Fitting a nanobody to the helical face of ribosomal protein bS20

A helical surface that mixes aliphatic side chains with polar and charged ones poses a double problem: a binder must cover the hydrophobic groups without stranding their neighbors away from water. Bacterial small ribosomal subunit protein bS20 presents such a surface, and the binder here is a nanobody. Every structure and binding outcome below is computed, and none is measured.

Target sequence: MANIKSQKKRIRQDEKKNLRNKDKKTALRTSIKAILNSESDVEKEQKDTVIKNLDRAYSNGIITKNYRDRNKSRISKL

Starting nanobody: ELQLVESGGGLVQAGGSLTVSCAASGFIFSAYNMGWSRQAPGKERELVAAIDIGGSTAYADTVKGRFTISRDNAKNTLYLQMNSLKPEDTAMYYCAAGFLYTRGSLSLDVDYWGQGTQVTVSG

Structure prediction before any mutation:
Amino acid sequence: MANIKSQKKRIRQDEKKNLRNKDKKTALRTSIKAILNSESDVEKEQKDTVIKNLDRAYSNGIITKNYRDRNKSRISKL
Amino acid sequence: ELQLVESGGGLVQAGGSLTVSCAASGFIFSAYNMGWSRQAPGKERELVAAIDIGGSTAYADTVKGRFTISRDNAKNTLYLQMNSLKPEDTAMYYCAAGFLYTRGSLSLDVDYWGQGTQVTVSG
């Protein structure tokens, strides 16, 4: 069985990972909102890059599949 | 075409000041976190300053108090004011843009790099 010291270390590491993911999620959401609210045309290269970053964020566990899919759709329609 | 073009590099004496700038085009500049990285010969590229889309800044300890990053979203331009320059600041300085940014660790996932501008500090 895992000892109490090993289990406490794992909990602290999980908490640090969750805080970093929250920070990245906040930055991503802020950037997405800025693009969606922009009055400027969004070029294809930027759309592709935003979609790539949504996929990367999902693969890294930063956002949910539903959040990724919803925002990919929104970006594609710009 | 999506571009980041740095300018303003040059030769400066130790103790001097220099401003480098980065002109951005082809993307929504205001939606990106921006930064300056530098690379000296034989060394790894190092992010020295970053500014998020809300204007909050962060600096590497090696430049804190001497360098100031700023952005002008109306001109799509990023700036780095470098004061009290030291020979150790000699490097190629690169403009960086990224969508994913972690301020606490000064970590920018760079999507776009510029070509760089050389800063050389003598004396």

Numbering is sequential along each chain and follows no antibody scheme. Initially, the nanobody's Phe99 in CDR3 lies among the target's aliphatic residues, while CDR1 reaches target residues from Ser31 to Gln46. The nanobody's Asp109 and Asp111 form salt bridges with target Arg56 and Lys52, respectively. Each trial alters the parent sequence, meaning the best nanobody so far, and is compared with it.

Trial 1 is A31V/T102V. Ala31 in CDR1 lies against target Ile35 and hydrogen-bonds through its backbone to target Ser31, while Thr102 in CDR3 grazes target Asp23 and Lys24. The pair is disfavored by the calculation. No reliable binding mode emerges; valine may crowd position 31, but the two effects cannot be separated.

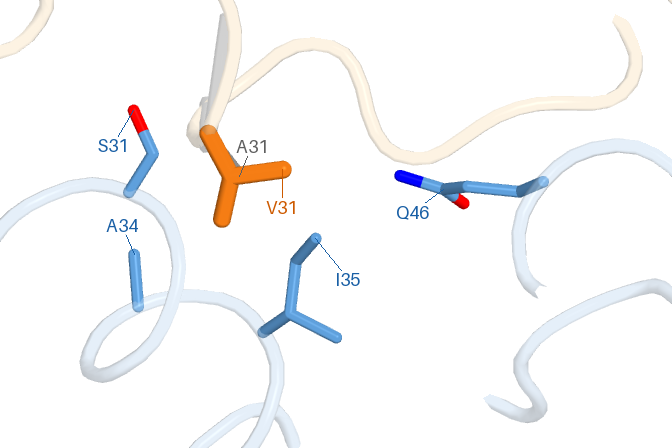
A31V overlaid on the parent pose, with the old side chain gray, the new one orange, and target Ser31, Ala34, Ile35 and Gln46 blue. These views use one predicted model apiece and draw its polar contacts as dashes; the description keeps to bonds found in a majority of the models.

Trial 2, I28T/A31V, combines the same alanine substitution with one at Ile28, a CDR1 residue that rests against target Ser38, Val42 and Gln46 and makes a backbone hydrogen bond to that glutamine. This variant underperforms in silico. Its placement is uncertain, and either substitution could be responsible.

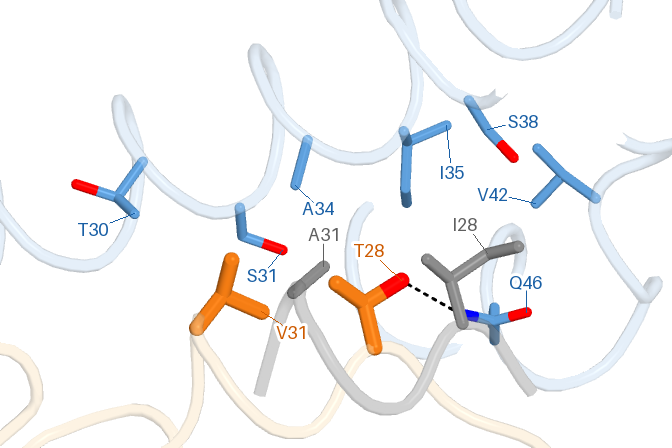
I28T/A31V with target residues including Ser31, Ile35, Val42 and Gln46.

Trial 3, A31Q, changes only the alanine beside target Ser31 and Ile35. The result is expected to be a weaker binder. It cannot be placed with confidence, perhaps because glutamine needs too much room where the backbone approaches the helix.

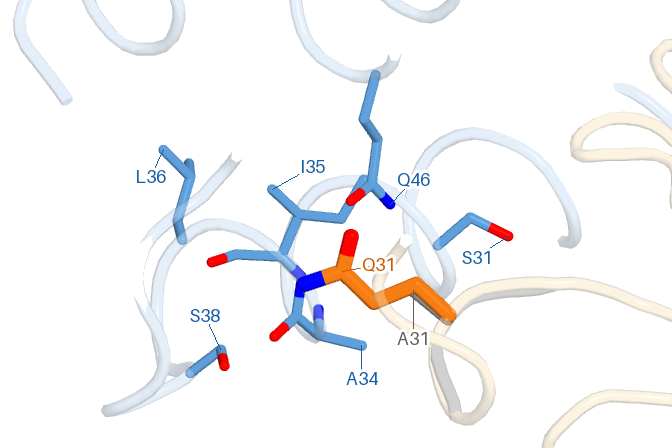
A31Q overlaid on the parent pose, near target Ser31, Ile35 and Ser38.

Trial 4, Y32D, replaces a CDR1 tyrosine that leans on target Gln46. By the model, this nanobody is less likely to bind. No dependable complex is predicted, and exchanging a ring for a carboxylate plausibly sacrifices packing while adding a charge that is costly to dehydrate.

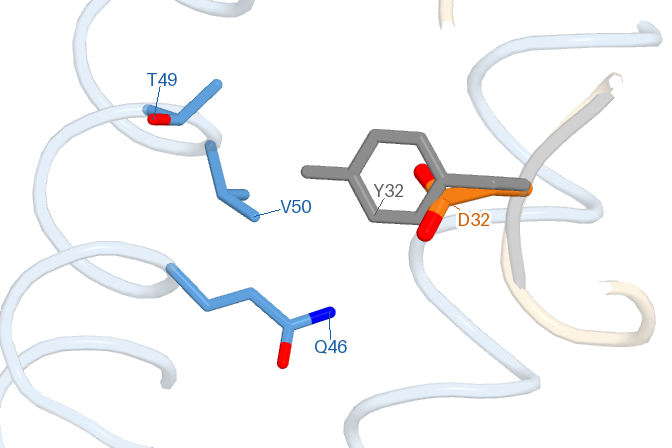
Y32D overlaid on the parent pose, with target Gln46, Thr49 and Val50.

Trial 5 is R103H/G104K in CDR3, where Arg103 brushes target Asp23 and Gly104 has no consistent partner. The calculation finds little difference, and the parent sequence stays. Both new residues only skim Asp23, so moving the positive charge along the loop yields no salt bridge.

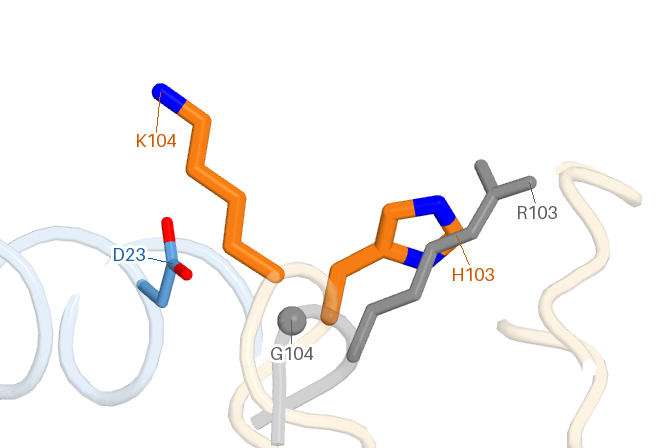
R103H/G104K beside target Asp23.

Trial 6, F99W, enlarges the CDR3 ring surrounded by target Leu28, Ser31, Ile32, Ile35, Val50 and Asn53. The calculation disfavors it. The nanobody loses its well-defined position, suggesting that this hydrophobic hollow accommodates a phenyl ring more readily than an indole.

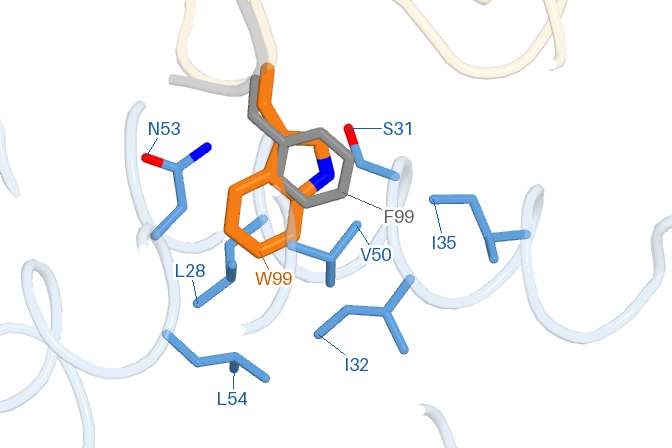
F99W among target residues including Leu28, Ile32, Ile35 and Val50.

In trial 7, N33Y replaces a CDR1 asparagine in light contact with target Ser31. Weaker binding is expected. The prediction settles on no clear arrangement, possibly because tyrosine is too bulky so near the helix.

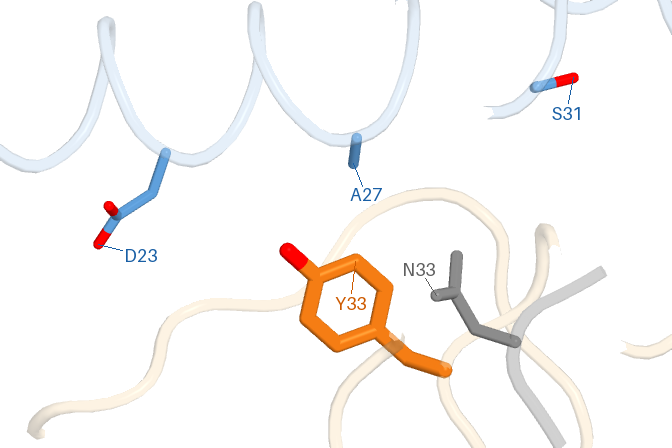
N33Y with target Asp23, Ala27 and Ser31.

Trial 8, I28L, puts an isomer in place of the isoleucine against target Ser38, Val42 and Gln46. It underperforms in silico. No trustworthy pose remains, and since leucine is similarly hydrophobic, the position of the branch probably matters.

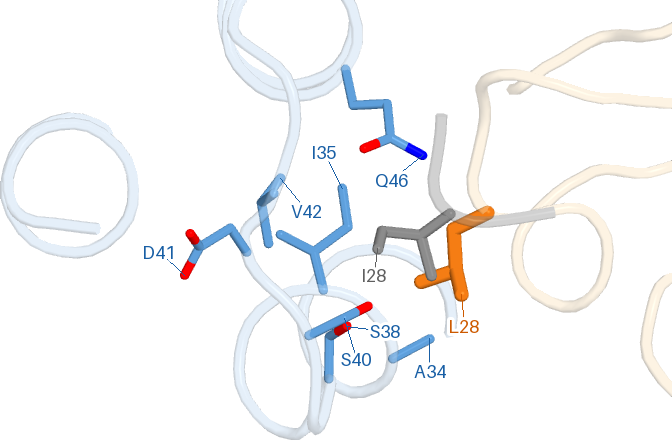
I28L near target Ser38, Ser40, Val42 and Gln46.

Trial 9 is I53Y/Y112N. Ile53 in CDR2 contacts target Thr30, and Tyr112 in CDR3 both lies against and hydrogen-bonds to target Thr49. The model makes this variant less likely to bind. Its geometry is unresolved, and added bulk at 53, the missing ring at 112, or both could explain the result.

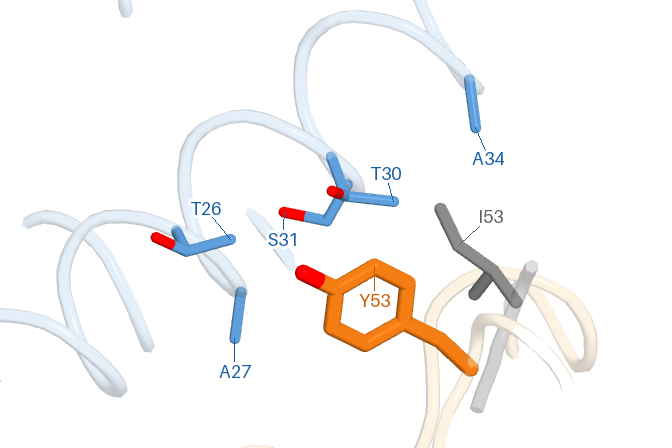
I53Y with target residues including Ala27, Thr30 and Ser31.

Trial 10 applies I28T alone to the isoleucine facing target Ser38, Val42 and Gln46. The substitution is disfavored by the calculation and leaves no convincing complex. Threonine keeps the beta branch but is smaller and polar; together with leucine, it suggests that both shape and hydrophobic surface count here.

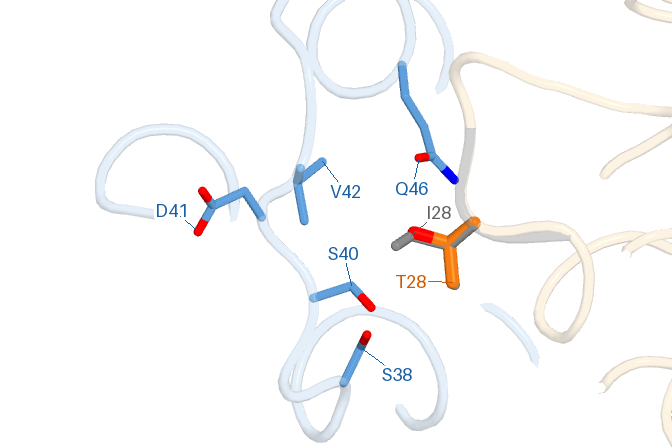
I28T overlaid on the parent pose, near target Ser38, Val42 and Gln46.

Trial 11, A31S, adds a hydroxyl to the alanine touching target Ile35. The variant is expected to bind more weakly, and its orientation is uncertain. Valine, glutamine and serine all fit the inference that this position prefers something both small and nonpolar.

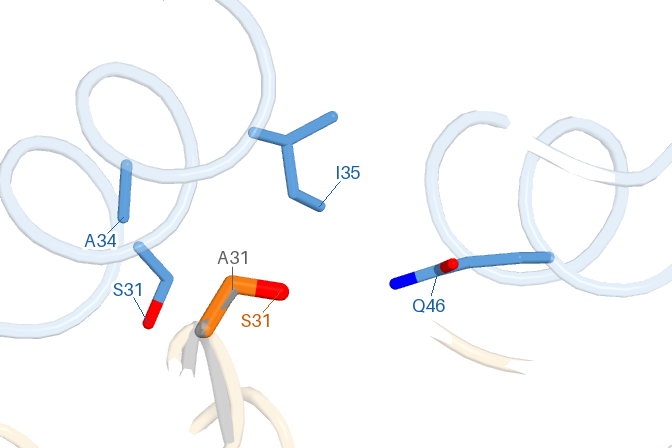
A31S overlaid on the parent pose, with target Ser31, Ala34, Ile35 and Gln46.

Trial 12, G104R, gives a long cationic side chain to the CDR3 glycine that lacks a lasting contact. It is favored by the calculation and enters the parent sequence. Arg104 lies along target Leu19 and Asp23 and forms a salt bridge with the latter. The nanobody's Thr102 also settles against target Arg20 and Asp23, although Phe99 loses target Ile32. Lysine made no such bridge in trial 5, so arginine's reach and forked guanidinium may matter, but that variant also lacked Arg103.

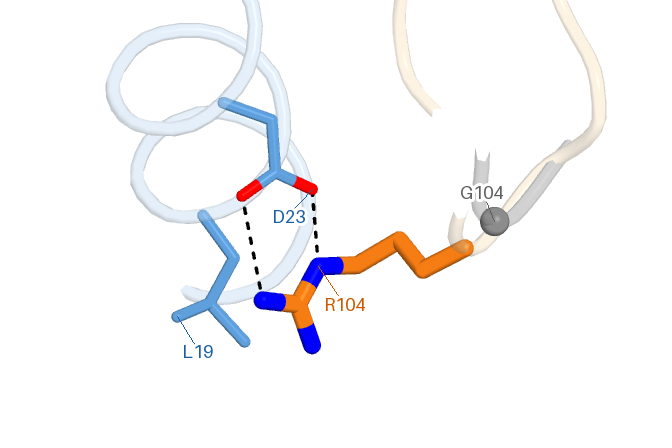
G104R with target Leu19 and Asp23.

Trial 13 is G54D/T102S. Gly54 in CDR2 has no regular target partner, whereas Thr102 now touches target Arg20 and Asp23. The pair outperforms by a wide margin in silico, and both substitutions are carried forward. Ser102 keeps those contacts and adds a hydrogen bond to Asp23, while Asp54 remains unengaged. Elsewhere, Phe99 regains target Ile32, Leu100 reaches target Lys24 and Ala57, and Ile28 loses its packing against target Gln46. The new hydrogen bond is a plausible cause, but neither substitution is tested alone.

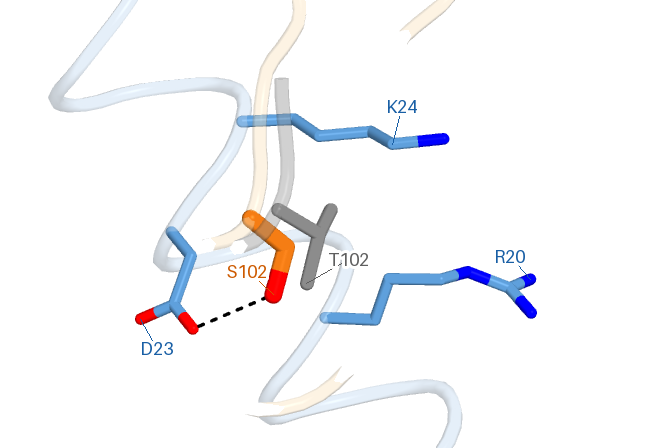
T102S with target Arg20, Asp23 and Lys24.

Trial 14 is Y101E/R104Y. Tyr101 in CDR3 lightly contacts target Asp23, Lys24 and Ala27, and Arg104 holds the salt bridge to Asp23. This design is expected to be a much weaker binder. It adopts a different pose, with Glu101 hydrogen-bonded to target Thr64 and against target Tyr67, and Tyr104 without a stable partner. Losing the bridge and adding an acid near Asp23 may together undermine the earlier arrangement.

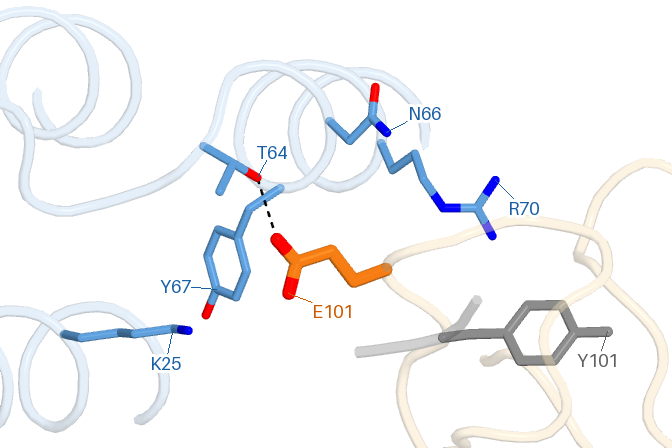
Y101E, with the parent overlaid on the new pose, near target Thr64, Tyr67 and Arg70.

Trial 15, Y32N/R104E, changes a tyrosine that now only grazes target Gln46 and Val50, and reverses the charge paired with target Asp23. The calculation strongly disfavors it. Asn32 makes no persistent contact, and Glu104 merely brushes target Lys16, Arg20 and Asp23. Among other shifts, Ile28 loses its backbone hydrogen bond to target Gln46, though Asp111 gains a salt bridge to target Lys52. Repulsion from Asp23 is a likely contributor, but the asparagine may share the blame.

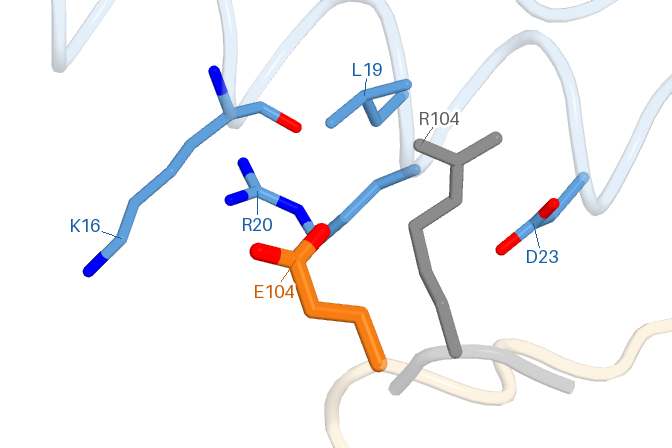
R104E with target Lys16, Leu19, Arg20 and Asp23.

Trial 16, Y32L, makes that same tyrosine near target Gln46 and Val50 aliphatic. The variant is more likely to bind, by the model, and becomes the parent sequence. Leu32 only skims Gln46, so its own contacts do not explain the gain. Framework Leu2 gains target Glu43 and Ile28 gains target Ser38 and Val42, while Phe99 gives up packing against target Leu28 and Ile32, and Leu100 against target Ala57. A smaller residue that stays nonpolar, unlike aspartate or asparagine, may let CDR1 seat better.

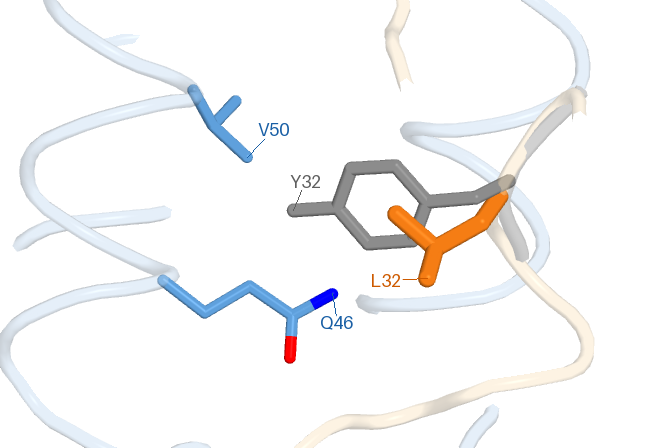
Y32L with target Gln46 and Val50.

Trial 17, L32Y/R104S, restores tyrosine where leucine skims target Gln46 and shortens the residue lying along target Leu19 and Asp23. It underperforms in silico and is not kept. Tyr32 grazes target Gln46 and Thr49, while Ser104 touches Leu19 and offers Asp23 a hydrogen bond in place of the salt bridge. Leu2 loses target Glu43 and Gln46, and Ile28 loses target Ser38. Both the reversal at 32 and the lost charge may contribute.

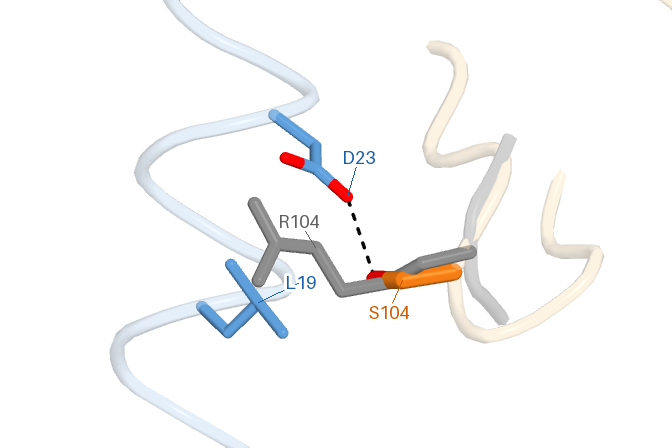
R104S with target Leu19 and Asp23.

The best design overall is that of trial 16, which carries Y32L/G54D/T102S/G104R. Its interface is predicted with confidence, and it is expected to be a much stronger binder than the starting nanobody.

Final nanobody: ELQLVESGGGLVQAGGSLTVSCAASGFIFSALNMGWSRQAPGKERELVAAIDIDGSTAYADTVKGRFTISRDNAKNTLYLQMNSLKPEDTAMYYCAAGFLYSRRSLSLDVDYWGQGTQVTVSG

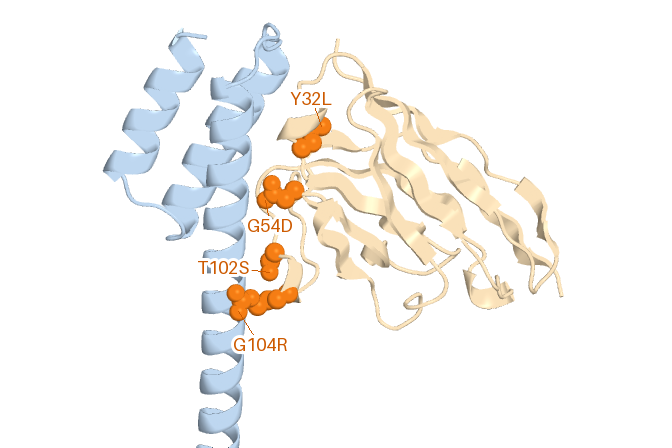
The final complex, with the target pale blue, the nanobody pale orange and the substituted side chains as orange spheres.

For this target, the predictions favor a closely fitted hydrophobic center: the binder's Phe99 against target Ile35 and Val50, a small Ala31 beside the helix, and Ile28 against target Val42 and Gln46. Leucine is the preferred residue of those tried at binder position 32. Toward one edge, they favor Arg104 paired with target Asp23. Ser102 hydrogen-bonds to the same acid, although its benefit is known only together with the binder's Asp54. The final model also places the binder's Asp109 and Asp111 in salt bridges with target Lys24 and Arg56, and its Asn33 and Tyr112 in hydrogen bonds with target Ser31 and Thr49. The predictions argue against extra bulk at binder positions 31, 33 and 99, altered branching at 28, and small polar residues at 28, 31 and 32. They also disfavor replacing Arg104, though that evidence comes only from paired substitutions.